# Side-chain substitutions in a nanobody directed at YybR

The target was the putative HTH-type transcriptional regulator YybR, or possibly one domain of it: MKPNTDIICVKSLKKIMEIFGGKWSFLIMGELHDGAKRFNEMNRNLGISTKALSDALKSLEANGIITRTVYPTSPVTVEYSLTEKGRDFEQVFIEMRNWGMKWLKNDI

The starting binder was a nanobody (VHH): QVQLQESGGGLVQAGGSLRLSCAASERTASRYPMGWFRQGPGKEREFAAAISWLGFFIYYADSVKGRFTISRDNDKNTVYLQMNSLKPDDTAVYYCAALSPSRAGSLRDPSSIQYWGQGTQVTVSS

Computed backbone of the complex, before any changes:
């Protein structure tokens, strides 16, 4: 007996919103698609507050979308990069863009 | 094991155009971000362009922005670099690169790149 599709869809959407519902999550992922970056580099590129970036990175890390790597350099180097889970979300960006081009182009 | 093979280099007059291709092995699949680097005479290898695995995110060095266009065709496992309005300063060996999986590398840092093509020479005469 297969599970009820409506219940699985609702649970999946709720989980997705918990991960990506933050204001900056998609932009941070966009910053990371060409590779790992340090905090200050992302902060400069995005032009958002240090607190907003820190909170968004902690949330994305907690959900397995990005990983934080600490290198034992002098001074210590910390880099953020997309996990395979995070990188796989690009297909969803493509479909969101397609929908937006169809329905929202007069608003954009 | 990822294998990358560039083609399309050659001699061209200033103001001309070339299109480079980079064919990736089936093992590379279309799951890797990919890019182009170049190394001019007596210079370090430098970033030129990068593209995410589905092509939604695209990045250019300032020196080529507006003149070069990166694209990919995942059905052919191939990445392209369309180079327009070429200048003598664009003379270089052009290398295809693929970002190794996970958090260790950057297409902005050639020392972190695990997969390189053999390079193709582009020469722009004045």
């Amino acid at each position: 007996m297969k599970p009820n599709t409506d219940i699985i869809c609702v649970k999946s959407l709720k989980k997705i919103m918990e991960i990506f519902g933050g204001k900056w999550s998609f932009l941070i992922m966009g910053e990371l698609h060409d590779g790992a970056k340090r905090f200050n580099e992302m902060n400069r590129n995005l032009g958002i507050s240090t607190k907003a970036l820190s909170d968004a990175l902690k949330s994305l890390e907690a959900n397995g979308i990005i990983t934080r790597t600490v290198y034992p350099t002098s001074p210590v180097t910390v880099e953020y990069s997309l996990t395979e889970k995070g990188r796989d979300f690009e297909q969803v960006f493509i479909e969101m863009r397609n929908w937006g081009m169809k329905w929202l182009k007069n608003d954009i | 094991q990822v294998q990358l093979q560039e083609s399309g280099g050659g001699l061209v007059q200033a103001g001309g155009s070339l299109r480079l291709s980079c064919a990736a092995s089936e093992r590379t699949a279309s799951r890797y971000p990919m890019g182009w680097f170049r190394q001019g005479p007596g210079k370090e290898r430098e970033f030129a362009a990068a593209i995410s695995w589905l092509g939604f995110f695209i990045y250019y060095a300032d020196s080529v922005k507006g003149r070069f266009t990166i694209s990919r065709d995942n059905d052919k496992n191939t990445v392209y670099l369309q180079m327009n309005s070429l200048k003598p300063d664009d003379t270089a060996v052009y290398y295809c690169a693929a970002l190794s999986p996970s958090r260790a590398g950057s297409l902005r840092d050639p020392s972190s790149i695990q997969y390189w093509g053999q390079g193709t020479q582009v020469t722009v005469s004045s």

The site comprised a largely helical surface (target Phe26, Met29, Gly30, His33 and residues between Arg87 and Arg97), the loop from Asp34 to Lys37, and strand residues Tyr71 and Glu79. The binder's CDR2 lay against the helices, while CDR3 met the loop. Residues are numbered sequentially along each chain, without an antibody numbering scheme.

All structures and outcomes were computed, and none was measured in an assay. Each candidate was built on and compared with the incumbent, the best design up to that point.

## 1. Ser52Thr

Ser52Thr in CDR2 left predicted affinity essentially unchanged, and the incumbent was retained. Like serine, threonine rested against target His33 and hydrogen-bonded to Glu90, so the added methyl group appeared tolerable. The binder's neighboring Trp53 lost its contacts with target Arg87 and a hydrogen bond to Glu90, but gained contact with Gln91.

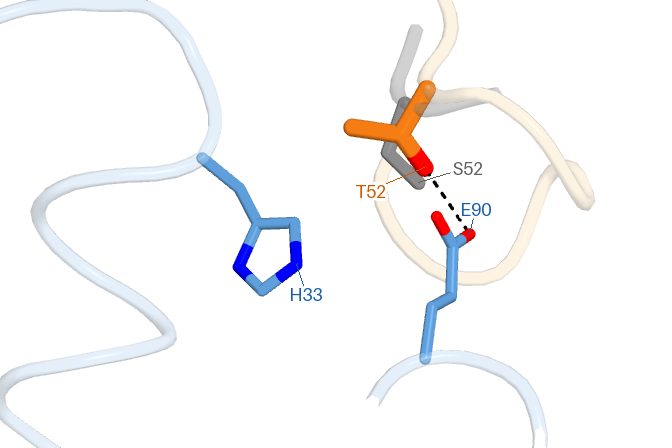
Ser52Thr beside target His33 and Glu90, with the old side chain gray, the new one orange and target residues blue. Each close-up shows one of several predicted models, with close polar atoms joined by dashes; the discussion ignores those that don't recur across predictions.

## 2. Ser106Leu

Ser106Leu in CDR3 decreased predicted affinity and was discarded. Serine had only grazed target Asp34, Gly35 and Ala36, and the leucine candidate could not be placed reliably. Because the binder's Gly105 and Leu107 both formed backbone hydrogen bonds with this loop, a larger side chain between them may have disturbed the pairing.

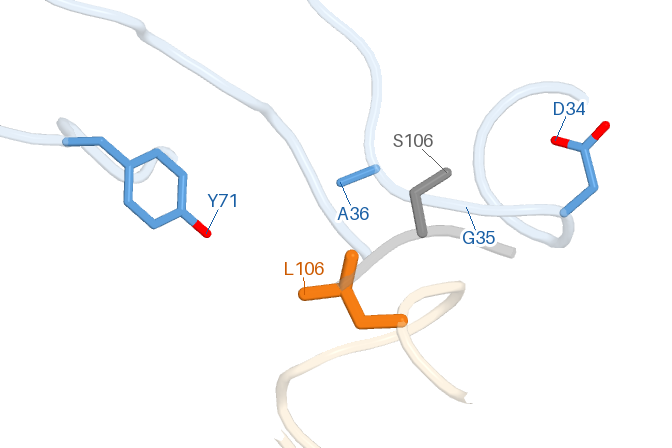
Ser106Leu near target Asp34, Gly35, Ala36 and Tyr71.

## 3. Phe56Trp

Phe56Trp in CDR2 was computed to be unfavorable. Phenylalanine had lain against target Glu90, Phe93, Ile94 and Arg97, with its backbone hydrogen-bonded to Glu90. No dependable pose emerged for tryptophan, whose larger ring may have exceeded the available space.

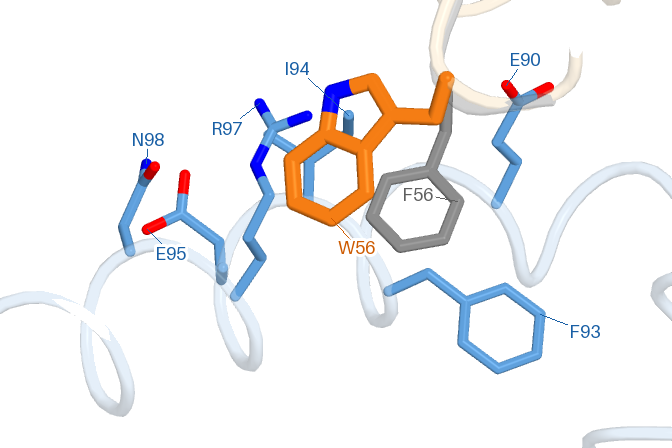
Phe56Trp, overlaid on the earlier pose, with target Glu90, Phe93, Ile94 and Arg97.

## 4. Tyr59Leu, Leu107Ile and Arg108Leu

Together, Tyr59Leu in CDR2 and Leu107Ile and Arg108Leu in CDR3 lowered predicted affinity and left the pose uncertain. Tyr59 had hydrogen-bonded to the backbone of target Gly30 and touched His33 and Asp34. Leu107 had paired with the Asp34 backbone, and Arg108 had formed a salt bridge with its side chain. Leucine offers neither a hydroxyl nor a charge, a plausible cost, although no single substitution could be blamed.

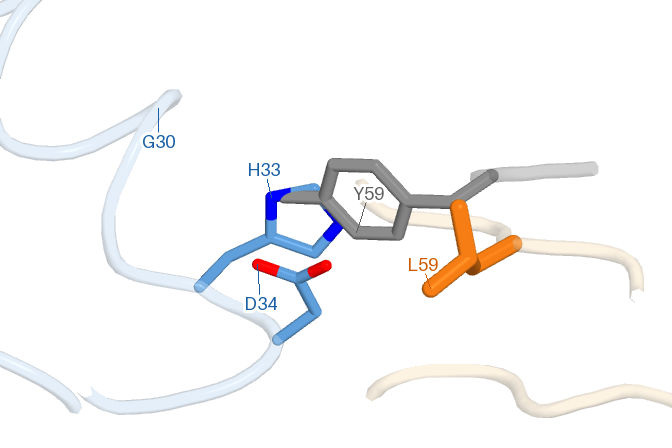
Tyr59Leu with target Gly30, His33 and Asp34.

## 5. Pro33Ala, Ser52Leu and Tyr59Gly

Predicted affinity also fell when Pro33Ala in CDR1 was combined with Ser52Leu and Tyr59Gly, and no trustworthy complex was obtained. Pro33 had contacted target Arg87, while Ser52 and Tyr59 had hydrogen-bonded to Glu90 and Gly30, respectively. The candidate removed both hydroxyls and the proline ring at once, so their contributions could not be separated.

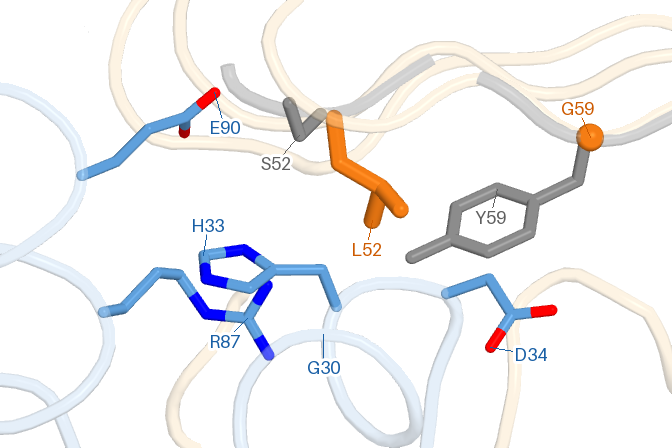
Ser52Leu and Tyr59Gly, overlaid on the earlier pose, near target Gly30, His33, Asp34 and Glu90.

## 6. Phe57Leu

The CDR2 substitution Phe57Leu was computed to be unfavorable. The phenyl ring had covered target Gly30, His33 and Phe93, whereas leucine yielded no well-defined pose. Glycine leaves an open patch on a helix, and a flat ring probably covered it better than a smaller, branched side chain.

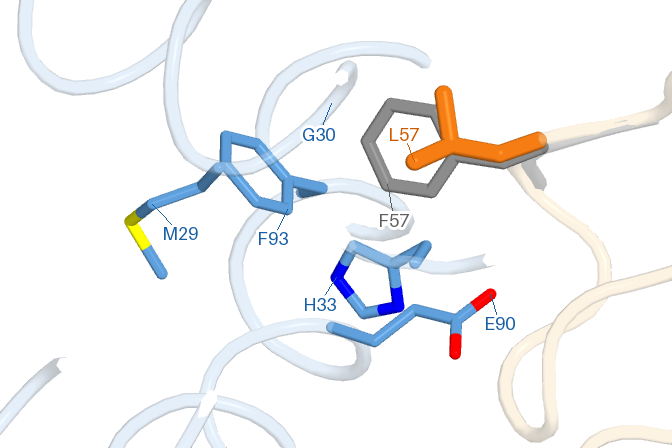
Phe57Leu, overlaid on the earlier pose, with target Met29, Gly30, His33 and Phe93.

## 7. Leu99Phe

With Leu99Phe in CDR3, predicted affinity decreased. Leucine had made only marginal contact with target Asp34, Gly35 and Arg87, and the new candidate's placement was unresolved. A bulkier, wholly nonpolar group may have fitted poorly beside these charged residues.

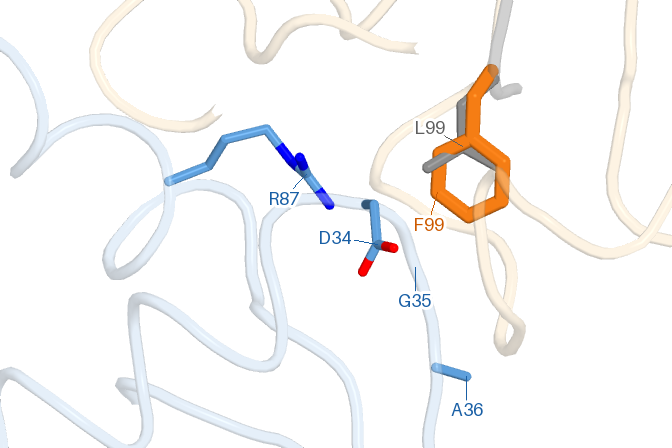
Leu99Phe, overlaid on the earlier pose, near target Asp34, Gly35 and Arg87.

## 8. Phe56Lys

Phe56Lys reduced predicted affinity and gave no reliable binding geometry. Although target Glu90 was nearby, lysine replaced a ring suited to Phe93 and Ile94 and could have brought positive charge close to Arg97. Together with the tryptophan result, this suggested a preference for a nonpolar group of phenylalanine's size.

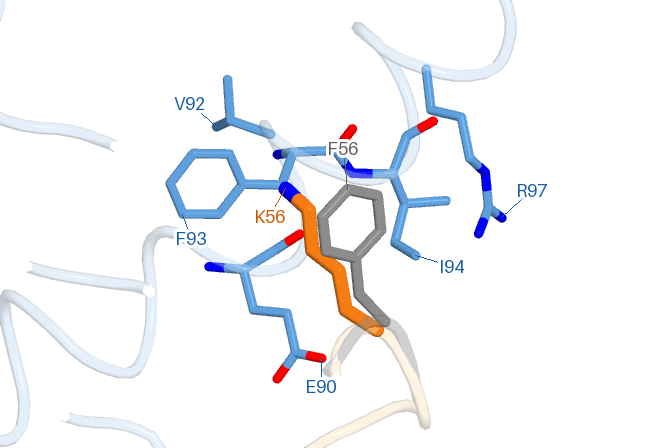
Phe56Lys, overlaid on the earlier pose, with target Glu90, Phe93, Ile94 and Arg97.

## 9. Ser106Phe

Ser106Phe proved unfavorable in the computation. Serine's light contact with target Asp34 to Ala36 gave way to an uncertain pose. As with leucine, added bulk may have hindered the close approach of the two backbones.

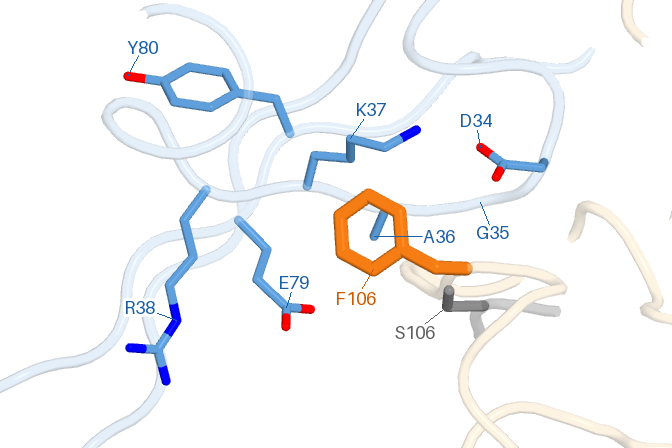
Ser106Phe, overlaid on the earlier pose, near target Asp34 to Arg38, Glu79 and Tyr80.

## 10. Ser106Thr

Predicted affinity declined with Ser106Thr, and the complex again could not be modelled with confidence. Threonine kept the hydroxyl, so lost polarity could not explain every result here. Limited room beside target Gly35, or a backbone shape that suited serine, was more consistent with all three replacements.

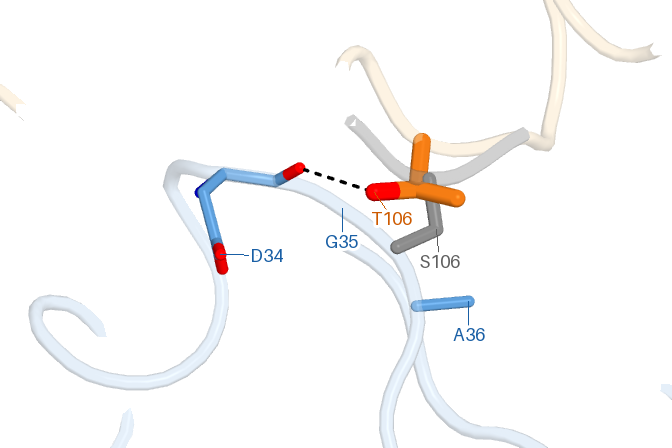
Ser106Thr beside target Asp34, Gly35 and Ala36.

## 11. Ala104Ser

Ala104Ser in CDR3 increased predicted affinity, and this candidate became the incumbent. Alanine had merely brushed target Tyr71, whereas serine hydrogen-bonded to both Tyr71 and Glu79. A small polar group thus appeared to anchor CDR3 to the strands with little added bulk. The gain came despite the binder's Trp53 losing hydrogen bonds to target Glu90 and the Arg87 backbone.

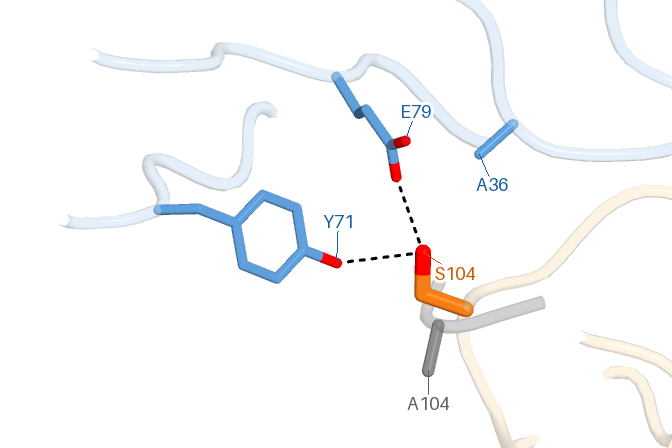
Ala104Ser with target Ala36, Tyr71 and Glu79.

## 12. Leu99His

Leu99His was computed to be favorable and was carried forward alongside Ser104. Histidine, like leucine, scarcely reached target Asp34 and Gly35, so its own contacts did not explain the result. Elsewhere, the binder's Pro33 gained contact with target Asp34 and its Phe57 with Met29, while Trp53 lost contacts with Asp88 and Glu90. The contrast with phenylalanine hinted that a polar ring suited this environment better.

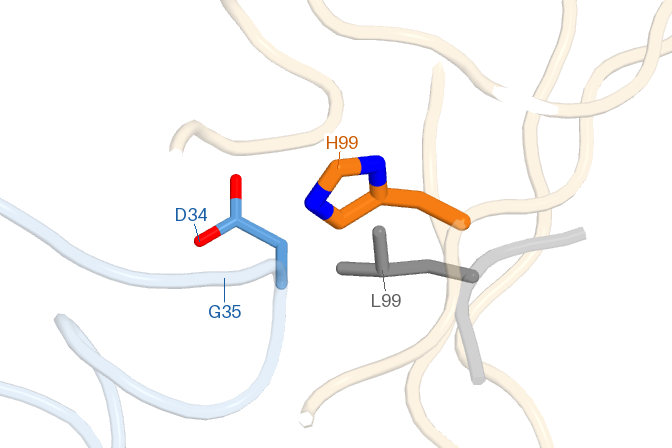
Leu99His near target Asp34 and Gly35.

## 13. Ser52His

Ser52His sharply decreased predicted affinity and was rejected. Serine had sat against target His33 while bonding to Glu90, and histidine produced no credible pose. Since threonine had been tolerated, the position seemed to need a small hydroxyl-bearing residue, with too little room for a ring.

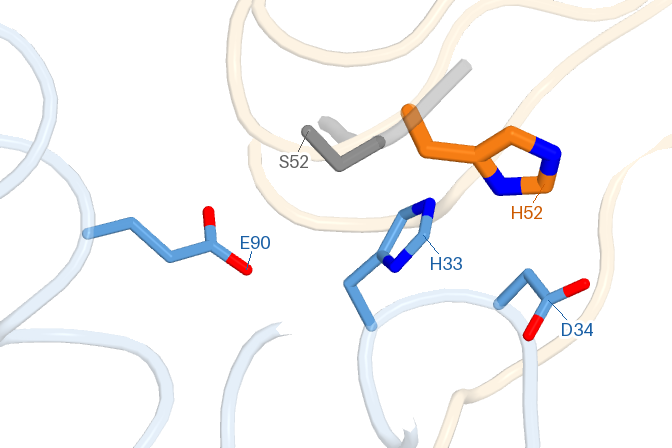
Ser52His with target His33, Asp34 and Glu90.

## 14. Phe57Trp, Ile58Thr and Ser102Asp

Predicted affinity rose with Phe57Trp and Ile58Thr in CDR2 and Ser102Asp in CDR3, and all three entered the incumbent. Trp57 kept phenylalanine's contacts with target Met29, Gly30, His33 and Phe93 and extended to Phe26 and Glu90. Asp102 formed a salt bridge with target Arg87, where serine had made no stable contact. Neither residue at position 58 engaged the target consistently.

The binder's Trp53 also recovered hydrogen bonds to target Arg87 and Glu90, and its Phe56 reached Phe26. Broader aromatic coverage and charge pairing were both plausible contributors, but neither was tested alone.

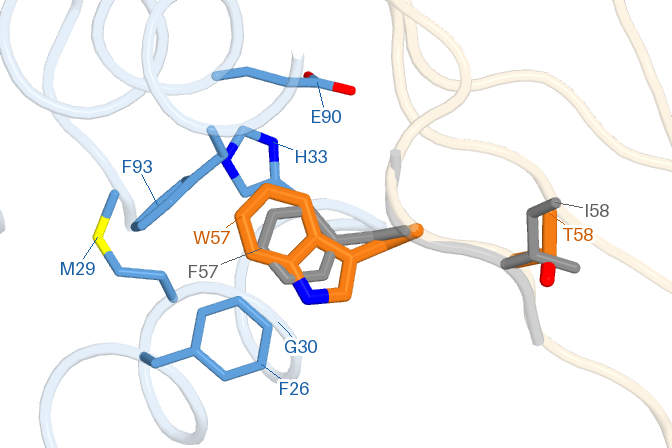
Phe57Trp and Ile58Thr with target Phe26, Met29, Gly30, His33, Glu90 and Phe93.

## 15. Pro33Ile

Pro33Ile was computed to be strongly unfavorable. Both residues contacted target Asp34, so the contacts offered no explanation. Proline restricts the backbone and may have helped hold CDR1 in a suitable shape.

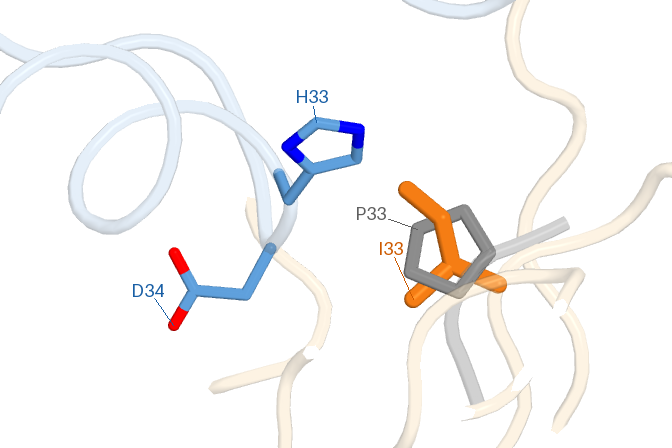
Pro33Ile beside target His33 and Asp34.

## 16. Trp53Leu

Trp53Leu in CDR2 had no clear effect on predicted affinity and was not adopted. Tryptophan had hydrogen-bonded to target Glu90 and the Arg87 backbone, whereas leucine only skimmed Glu90. The binder's Ser106 meanwhile gained contact with target Asp34 and Lys37. Either this compensated, or the Trp53 bonds contributed little, as their variability among earlier candidates suggested.

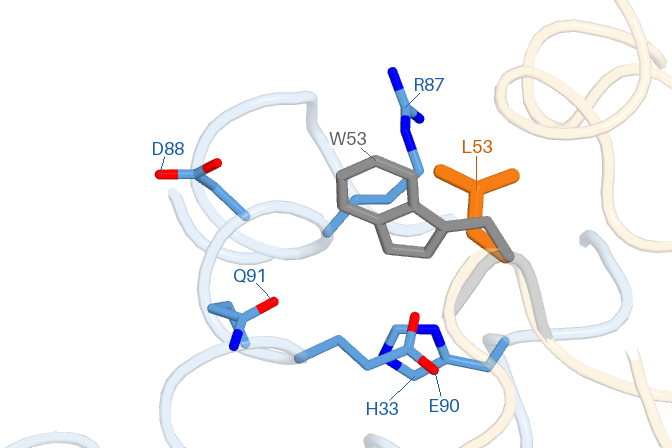
Trp53Leu with target Arg87, Asp88, Glu90 and Gln91.

## 17. Pro33Ile, Trp57Phe and Ser100Asp

Combining Pro33Ile and Trp57Phe with Ser100Asp in CDR3 decreased predicted affinity. Ile33 touched target His33 as well as Asp34, Phe57 kept tryptophan's contacts except Glu90, and position 100 still had no lasting target contact. The binder's Arg31 gained a salt bridge with target Asp88, and its Tyr59 gained contact with His33. Pro33Ile alone had been more damaging, so this decline could not be assigned to the smaller ring at position 57.

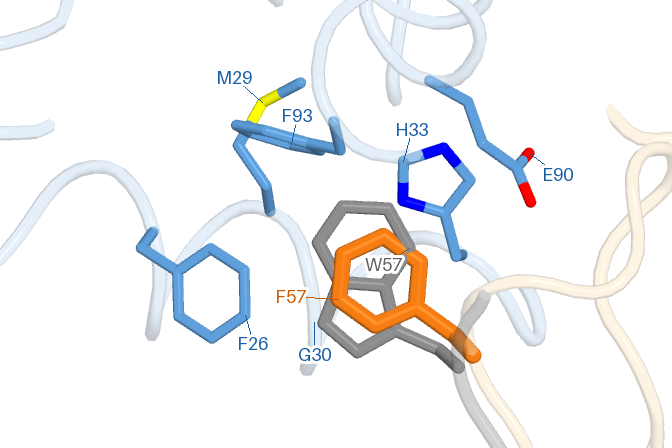
Trp57Phe with target Phe26, Met29, Gly30, His33, Glu90 and Phe93.

## 18. Trp57Thr

Trp57Thr caused a large decrease in predicted affinity, and no convincing pose remained. A short, polar side chain presumably could not span the surface formed by target Phe26, Met29, Gly30, His33 and Phe93. Like the leucine result, this pointed to a need for an aromatic ring.

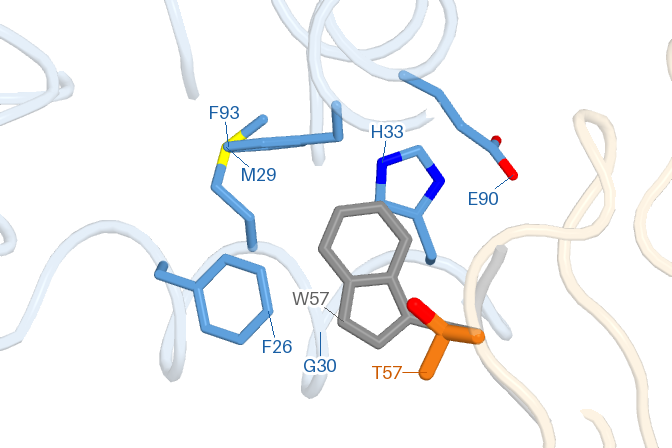
Trp57Thr, overlaid on the earlier pose, with target Phe26, Met29, Gly30, His33 and Phe93.

## The final design and the preferences of the site

The best design was candidate 14, carrying Phe57Trp, Ile58Thr, Leu99His, Ser102Asp and Ala104Ser: QVQLQESGGGLVQAGGSLRLSCAASERTASRYPMGWFRQGPGKEREFAAAISWLGFWTYYADSVKGRFTISRDNDKNTVYLQMNSLKPDDTAVYYCAAHSPDRSGSLRDPSSIQYWGQGTQVTVSS

Its predicted affinity was much higher than that of the starting nanobody, although the modelled interface was only moderately certain.

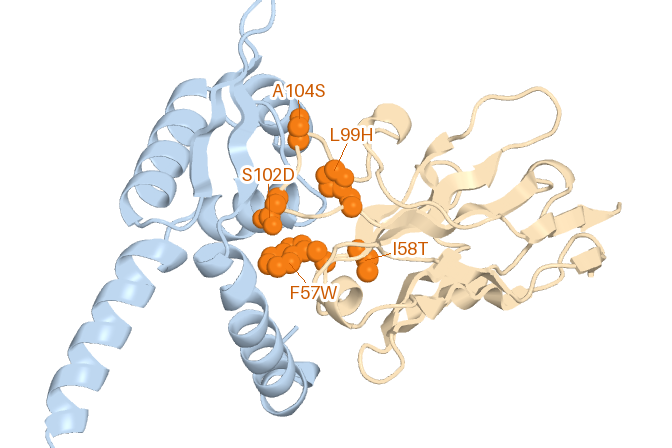
The final complex, with the target pale blue, the binder pale orange and the substituted side chains as orange spheres.

Over the target's helices, the predictions favored an aromatic core: phenylalanine at binder position 56, against Phe93 and Ile94, and tryptophan or phenylalanine at 57, above Gly30. Target Glu90 was held by the backbone of binder residues 54 to 56 and a small hydroxyl-bearing residue at 52. Position 53 tolerated leucine.

Around this core, the predictions favored polar complementarity: serine at binder position 104 for target Tyr71 and Glu79, histidine at 99 and, as part of a combined change, aspartate at 102 opposite Arg87. The final model also retained the binder's Tyr59 bond to target Gly30, its Arg108 salt bridge to Asp34 and the backbone pairing of Gly105 and Leu107 with the target loop, though none was tested individually.

The changes to avoid, on these predictions, were a ring at binder position 52, tryptophan or lysine at 56, a nonaromatic residue at 57, phenylalanine at 99, anything larger than serine at 106, and isoleucine in place of Pro33.